# Designing a helical minibinder against an HPr domain: a residue-by-residue tutorial

The target is an HPr domain-containing protein from Bacillaceae, and the sequence used here may be only one domain of it. HPr proteins are best known as phosphate carriers in bacterial sugar uptake.

Target sequence: MEKMVVFQIPSVGLSLQRIIEFVQLNTLFQSEIYLIKNKQRFNAKSITSIVSVVFTSKKEEEFIISVKGQNAEKDINKIIDFFGNNKLRIQ

The binder is a 90-residue minibinder made largely of helices.

Starting binder sequence: DEEEEEILEMLEEFINGDSSEEGMIEILEQLRHYYHQGGGIERVARLIRVMIRIIRRAGSRDPLVKLLASVLEIILKLLEELEEEEEEED

Co-folded model of the target and the binder:
Amino acid sequence: MEKMVVFQIPSVGLSLQRIIEFVQLNTLFQSEIYLIKNKQRFNAKSITSIVSVVFTSKKEEEFIISVKGQNAEKDINKIIDFFGNNKLRIQ
Amino acid sequence: DEEEEEILEMLEEFINGDSSEEGMIEILEQLRHYYHQGGGIERVARLIRVMIRIIRRAGSRDPLVKLLASVLEIILKLLEELEEEEEEED
Repeated sequence: MEKMVVFQIPSVGLSLQRIIEFVQLNTLFQSEIYLIKNKQRFNAKSITSIVSVVFTSKKEEEFIISVKGQNAEKDINKIIDFFGNNKLRIQ
Repeated sequence: DEEEEEILEMLEEFINGDSSEEGMIEILEQLRHYYHQGGGIERVARLIRVMIRIIRRAGSRDPLVKLLASVLEIILKLLEELEEEEEEED
């Protein structure tokens, strides 16, 4: 099962510390977590990959967060809670 | 450029002193600020190549220094891909 949500970088920006916390959260899930930018999939359990992608990203740029697994719905809800509902659009 | 020199000084202190996660984040945040405030792809890519060369020359076995190098290598690749897209007309 795959669940997706659109994440938009806030206009004030998103700190690298916050992104590291996101990656750490993802390592707690059995689900596969990906960040999708420009048709490329980045492993959202990889600090090096995700920090690098966010480094080159502009404010208000949108990414897709993809969650795959038996617990995908539960896990994506925890990701939504982490970022706050106002920063994510469910697809 | 003063921002480039400051970033390089921070890197040298990080490599030669007590490395910390906070120190790594500060280096990356200042480099990111430089990129987005008008350093441009070419200038930032050049600076990153210098930073990677400094790290390799130091030969550090510190996991945080290695992690920073890995992040810098991926950023450089992404910047080079962006630069190639701008040059497709040639």

Every structure and every outcome below comes from computer prediction; no binding has been measured in a laboratory.

## The site: a helix, its flanking loops and a nearby strand

The binder sits on a mostly helical surface of the target. One part is the stretch from L14 to Q24, where a loop leads into a helix. The other is the helix from I47 to T56, with S57 and K58 just beyond it and the strand residues Q40 and F42 nearby. The surface mixes greasy side chains (L16, I20, V53, F55) with small polar ones (T48, S52, T56).

Two binder helices do the work. On helix 2, I25 rests against the target's Q17 and I20, while E29 and R32 hydrogen-bond to the backbone of L16 and L14. L31, R32 and Y35 all lie against F55, and H36 hydrogen-bonds to its backbone. On helix 4, S70, V71, I74, I75 and L78 cover the target's helix from T48 to T56.

## Around F55 and T48

The first variant carries Y35A. In the starting design, Y35 on helix 2 lays its aromatic ring against the target's F55. The variant is a poorer predicted binder, so the starting design remains the best design so far. The position of A35 is not predicted reliably, so its contacts can't be read. A likely reason is that alanine is too small to replace the tyrosine's contact with F55.

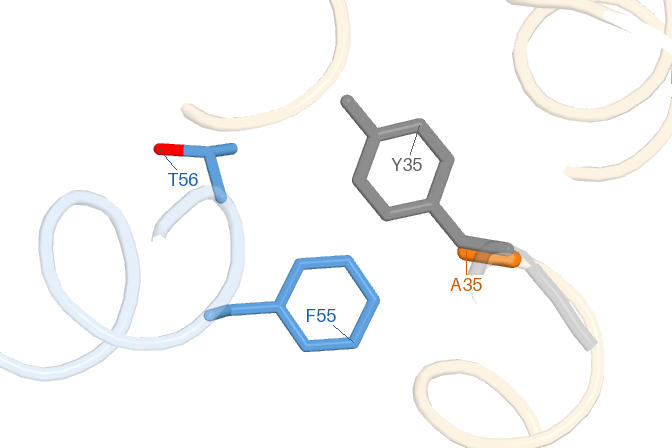
Y35A, with the old side chain in gray, the new one in orange and the target's F55 and T56 in blue. In every panel, a dashed line is a polar contact in that particular model; the discussion ignores those that don't recur across predictions.

The next variant combines two substitutions, I7V and V71I. I7, on helix 1, has no lasting contact with the target. V71, on helix 4, sits against T48, and its backbone hydrogen-bonds to S52. Together the changes give a better predicted binder, which becomes the best design so far. I71 keeps both of the valine's interactions, while L78 gives up its contact with T56. The contacts don't explain the gain, and the two substitutions were not separated, so neither can claim it.

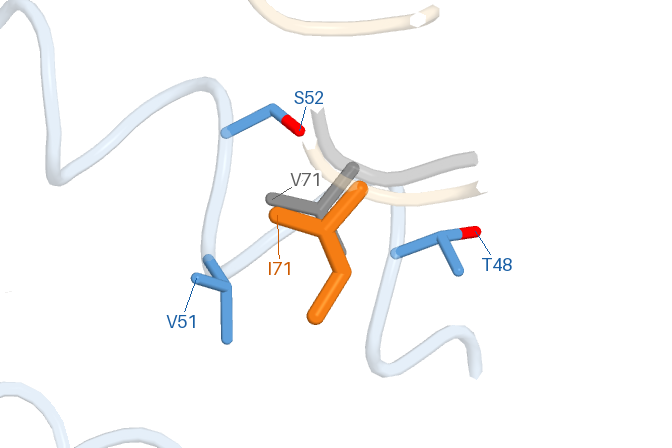
V71I on helix 4, with the target's T48, V51 and S52.

L67F changes a helix 4 leucine that only grazes T48. The variant is a poorer predicted binder and is set aside. F67 has no dependable predicted position. Phenylalanine is larger, and its bulk may be hard to fit here.

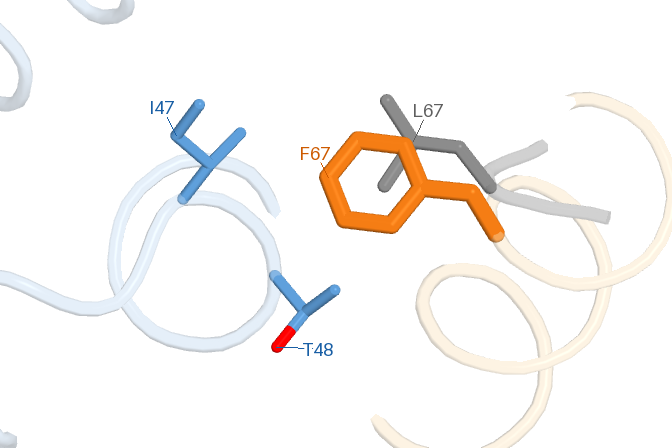
L67F at the helix 4 position near the target's I47 and T48.

E13D shortens an acidic side chain on helix 1, at a position with no lasting contact with the target. The variant is predicted to bind about as well as the best design so far, which is kept. D13 makes no lasting contact either, and the charge is unchanged, so a flat result is unsurprising.

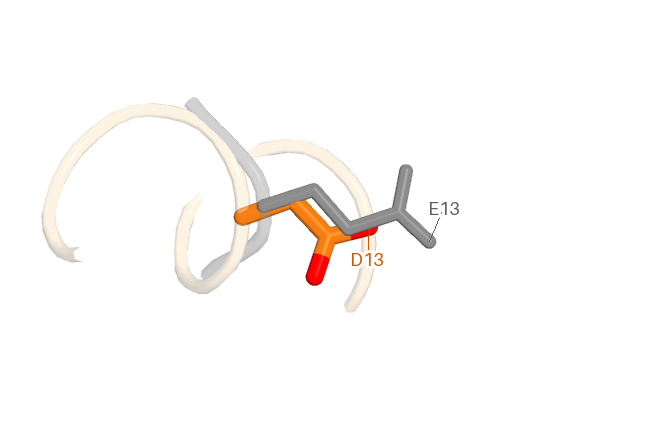
E13D on helix 1, where no target residue is close enough to be drawn.

## Helix 2 beside L14, L16 and F55

R32W replaces a busy residue. R32 hydrogen-bonds to the backbone of the target's L14 and lies against L16 and F55. The substitution is expected to hurt badly, and the best design so far stands. W32 can't be placed with confidence. Tryptophan is bulky and uncharged, and probably can't stand in for an arginine that serves both a polar backbone and greasy neighbors.

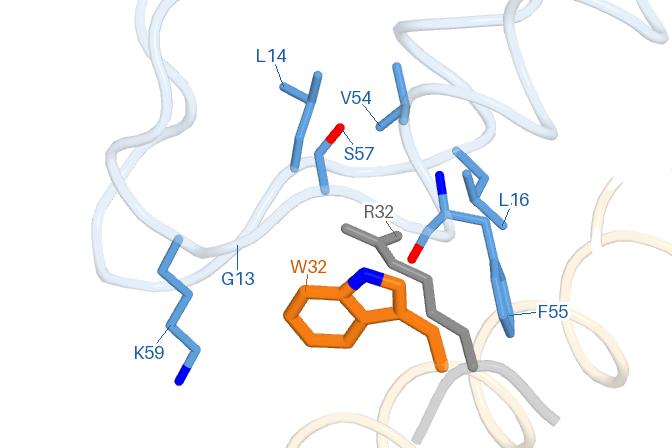
R32W, surrounded by the target's G13, L14, L16, V54, F55, S57 and K59.

L31I swaps one greasy side chain for another of the same size. L31 rests on F55. The result is a poorer predicted binder, and leucine stays. I31 still touches F55, so the contacts don't explain the loss; the different branching of isoleucine may matter.

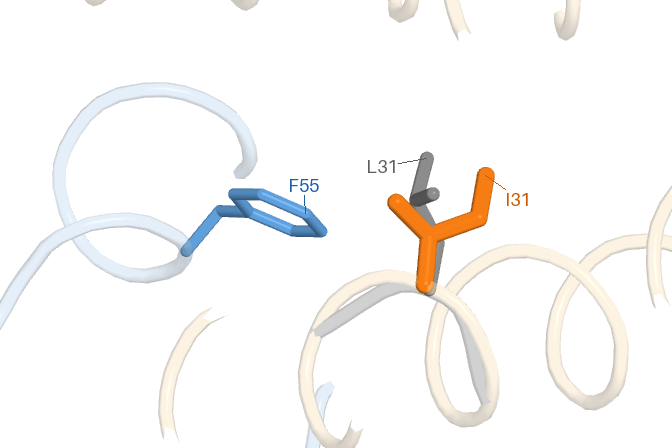
L31I on helix 2, facing the target's F55.

The next variant joins L28H on helix 2 with L78F on helix 4. L28 makes only glancing contact with L16, V51 and F55, whereas L78 sits firmly on S52 and V53. The pair makes a far poorer predicted binder, and neither change is kept. Neither new side chain has a trustworthy position. Histidine is more polar than leucine and phenylalanine is bulkier, so either could be at fault, and this variant can't say which.

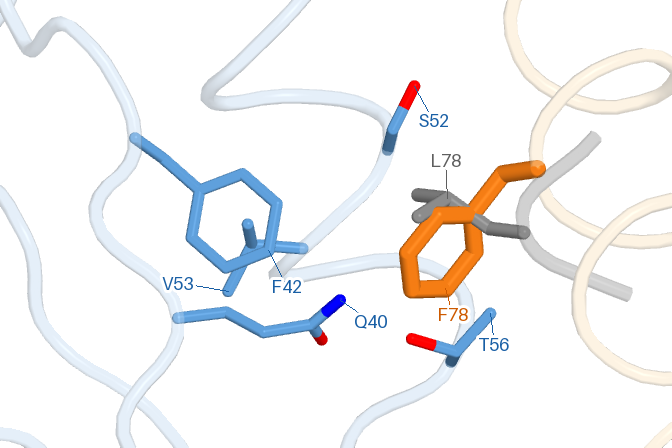
L78F on helix 4, with the target's Q40, F42, S52, V53 and T56.

R32K returns to the arginine position, this time keeping the positive charge. R32 still has its hydrogen bond to the backbone of L14 and its contacts with L16 and F55. The variant is a poorer predicted binder, though the drop is smaller than with R32W, and arginine is retained. K32 touches only F55; the hydrogen bond and the contact with L16 are gone. Charge alone, it seems, is not enough here.

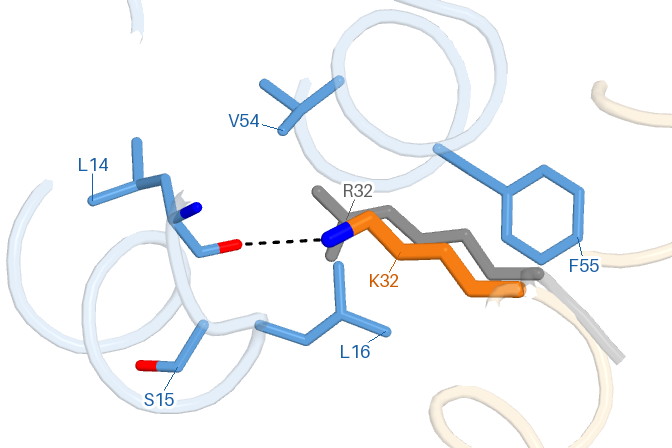
R32K, with the target's L14, S15, L16, V54 and F55.

## Where both helices meet the V51–F55 stretch

L31A trims the leucine that rests on F55 down to a single methyl group. This is a far better predicted binder, and it becomes the best design so far. A31 still touches F55, while on helix 4 L78 now reaches F42 and L79 reaches T56. A plausible reading is that a smaller side chain at position 31 lets the two helices settle more closely on the target.

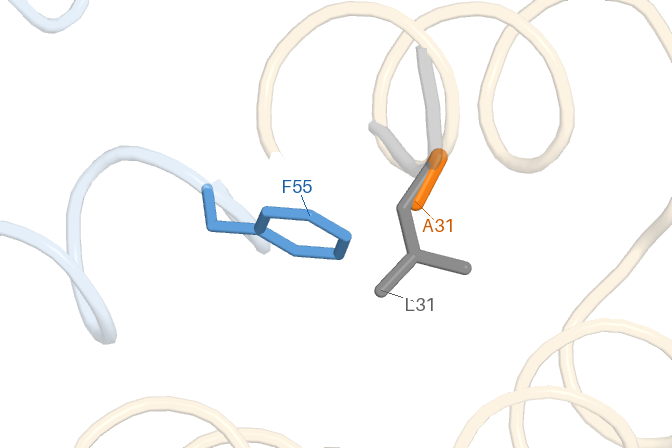
L31A on helix 2, facing the target's F55.

Another double variant pairs L28R with L78S. L28 still only brushes L16, V51 and F55, while L78 now lies against F42, S52 and V53. The outcome is a far poorer predicted binder, so both leucines stay. Neither R28 nor S78 is placed reliably. Both substitutions put a polar side chain where a greasy one had been, which probably costs hydrophobic contact, but their shares can't be divided.

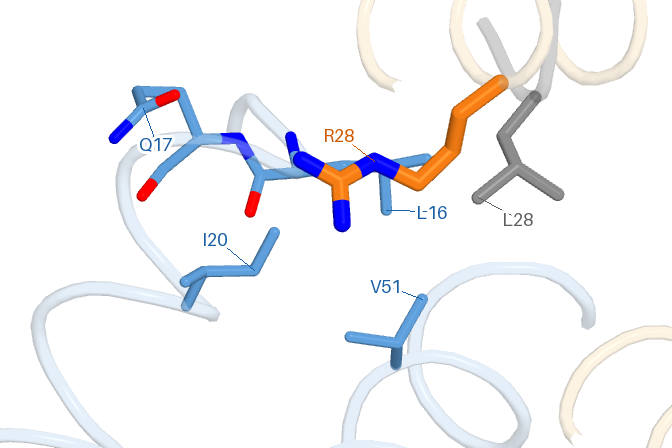
L28R, laid onto the earlier design's pose, with the target's L16, Q17, I20 and V51.

L28W and I75Y come next, again as a pair. L28 has the same slight contacts as before, and I75 on helix 4 packs against S52 and F55. Together they are expected to hurt binding severely, and the best design so far is unchanged. Both new side chains lack a dependable position. Each is a large aromatic, so crowding is a reasonable suspicion, though either one might be responsible.

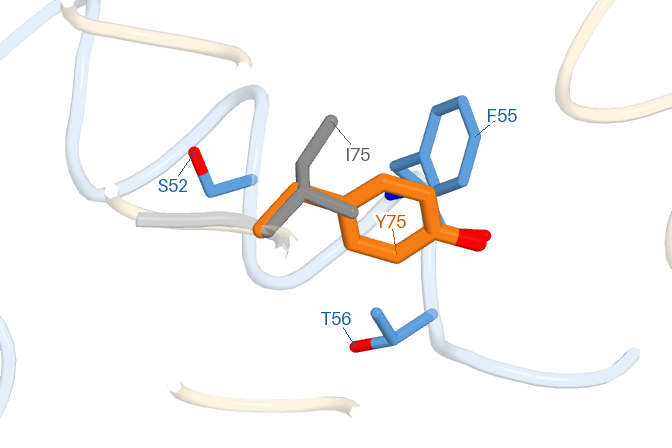
I75Y, laid onto the earlier design's pose, with the target's S52, F55 and T56.

## The L14–L16 loop, and L78 across from it

E29K reverses a charge on helix 2. E29 hydrogen-bonds to the backbone of the target's L16 and also lies against that residue. The variant is a far poorer predicted binder, and glutamate stays. K29 has no reliable position. The likely cost is the glutamate's hydrogen bond, which a side chain of opposite charge is poorly suited to replace.

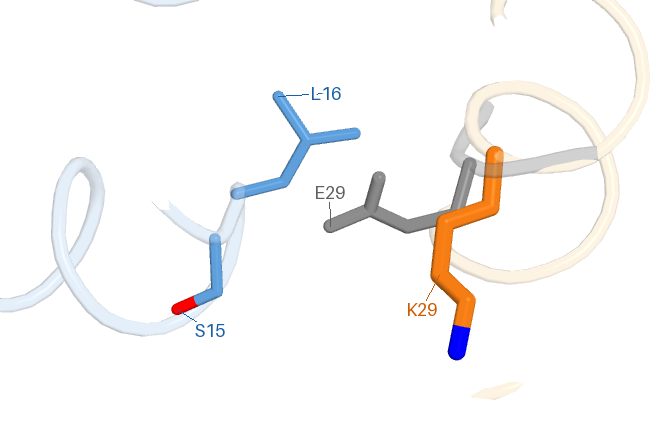
E29K on helix 2, beside the target's S15 and L16.

R32F tests a purely greasy side chain where R32 bonds to the backbone of L14 and covers L16 and F55. Binding is predicted to be far poorer, so arginine remains. F32 can't be positioned with confidence. Phenylalanine can't form the side-chain hydrogen bond that arginine makes, which probably matters more than any added greasiness.

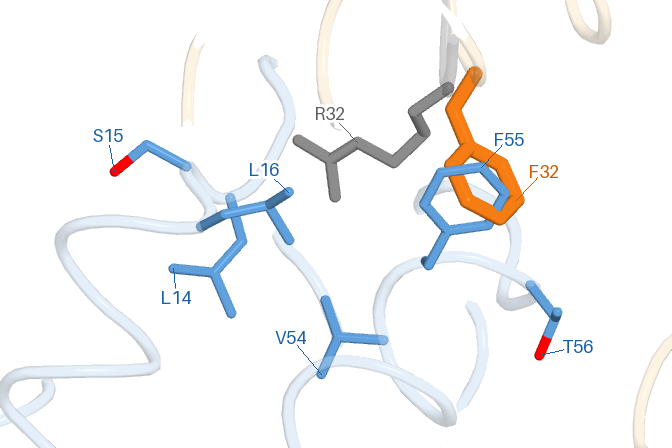
R32F, laid onto the earlier design's pose, with the target's L14, S15, L16, V54, F55 and T56.

E29D keeps the negative charge of E29 but shortens the side chain that bonds to the backbone of L16. Even so, it is a far poorer predicted binder and is not carried forward. D29 still rests against L16, but the hydrogen bond is missing. Aspartate is probably too short to keep it.

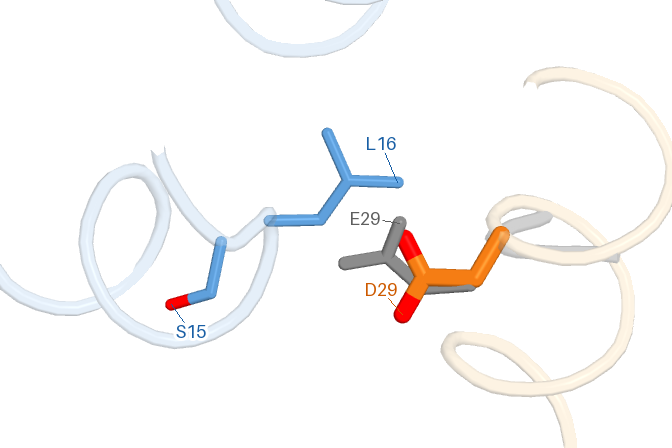
E29D on helix 2, beside the target's S15 and L16.

L78A changes L78 by itself, removing most of a side chain that covers F42, S52 and V53. This variant is a far poorer predicted binder, and leucine is kept. A78 has no lasting contact with the target. Nearby, I71 loses its contact with V51 and its backbone hydrogen bond to S52, while V44 picks up F55. The loss of greasy surface at position 78 is the likely cause.

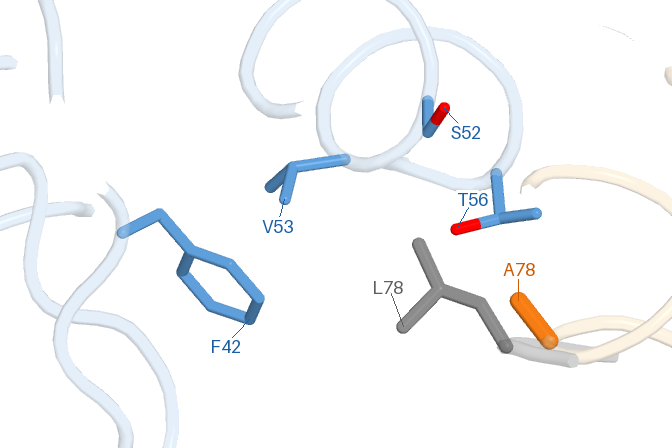
L78A on helix 4, with the target's F42, S52, V53 and T56.

E29M swaps the glutamate that bonds to L16's backbone for an uncharged side chain of similar length. It is expected to hurt greatly, and the best design so far keeps E29. M29 is not placed reliably. Methionine offers greasy contact but can't replace the carboxylate's hydrogen bond, the probable reason for the drop.

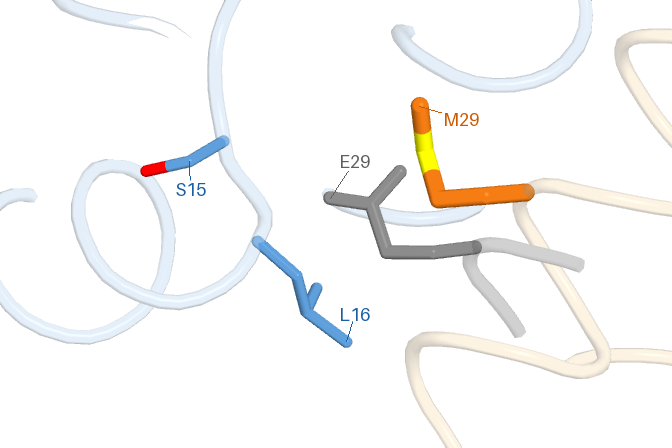
E29M on helix 2, beside the target's S15 and L16.

## Helix 4 over T48 and S52, and back to helix 2

I74E puts a charged side chain in place of an isoleucine that packs against T48 and S52. The variant is a better predicted binder and becomes the best design so far. E74 keeps the contact with S52 but not the one with T48. L67 now reaches I47, while I71 gives up its backbone hydrogen bond to S52. The gain may reflect a polar side chain suiting a polar patch of the target.

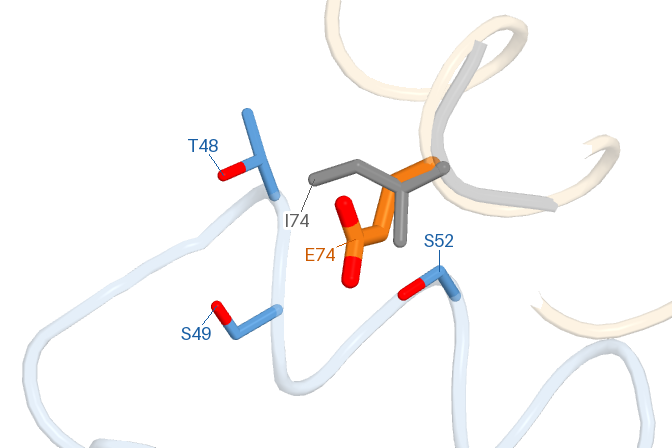
I74E on helix 4, with the target's T48, S49 and S52.

E29R places a long, positively charged side chain where E29 bonds to the backbone of L16 and packs against it. This is a far poorer predicted binder, so the glutamate stays. R29 only skims L16, R32 no longer touches L16, and Y35 loses F55. Reversing the charge probably removes the glutamate's bond, and the neighboring contacts weaken with it.

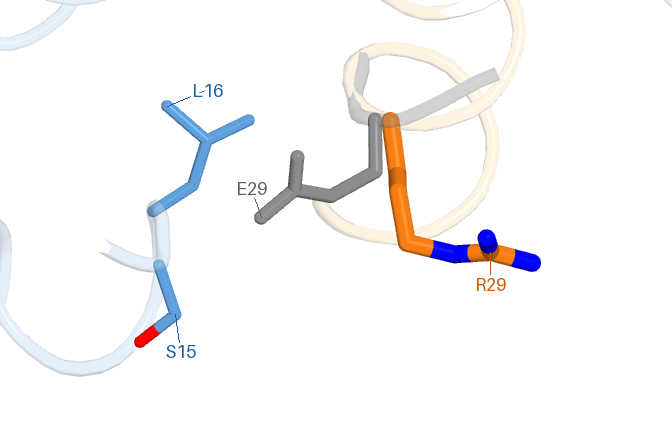
E29R on helix 2, beside the target's S15 and L16.

G23A and I27V are made together on helix 2, at two positions with no lasting contact with the target. The variant is predicted to bind about as well as the best design so far, which is kept. A23 and V27 make no lasting contact either, so the interface offers little reason for a change.

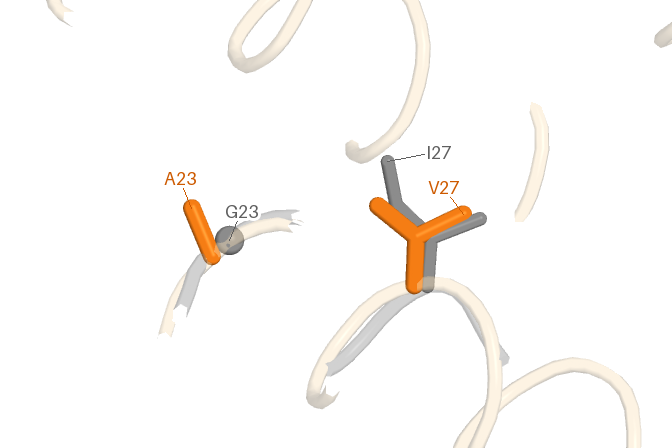
G23A and I27V on helix 2, where no target residue is close enough to be drawn.

The overall best is therefore the design that gained I74E, which also carries I7V, V71I and L31A. It is a far better predicted binder than the starting design, and its interface is predicted with confidence.

Final binder sequence: DEEEEEVLEMLEEFINGDSSEEGMIEILEQARHYYHQGGGIERVARLIRVMIRIIRRAGSRDPLVKLLASILEEILKLLEELEEEEEEED

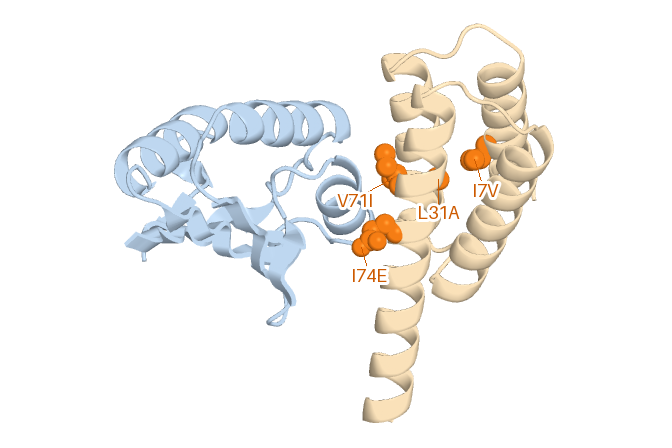
The whole final complex, with the target in pale blue, the binder in pale orange and the side chains that differ from the start as orange spheres.

## What this target wants from a binder

The predictions favor a helix that meets the target's L14–L16 loop with two precise polar side chains. Position 29 calls for glutamate: lysine, arginine, methionine and even aspartate are all far poorer there, so both charge and length appear to matter. Position 32 calls for arginine, which pairs a hydrogen bond to L14 with contact along L16 and F55. Lysine is the mildest loss, and the large aromatics cost far more.

Around F55, the predictions favor an aromatic side chain at Y35 and a small one at position 31, where alanine is far better than leucine and isoleucine is worse. On helix 4, L78 should stay a leucine. Alanine alone is costly there, and phenylalanine and serine also appear in poor variants, though only alongside changes at L28. Position 74, near S52, favors glutamate over isoleucine, while L67 is better left as leucine than enlarged to phenylalanine.

Some lessons stay open. L28 and I75 changed only in pairs, so their own importance is unproven, though keeping both is the cautious choice. The benefit of V71I can't be separated from that of I7V. I25, H36 and L79 touch the target in the final design but were never varied.

What to avoid, on these predictions, is losing the polar bonds to the L14–L16 backbone, adding bulk at position 31, or stripping the greasy contact at L78. The substitutions tried at positions without target contact, E13D and the G23A and I27V pair, changed little.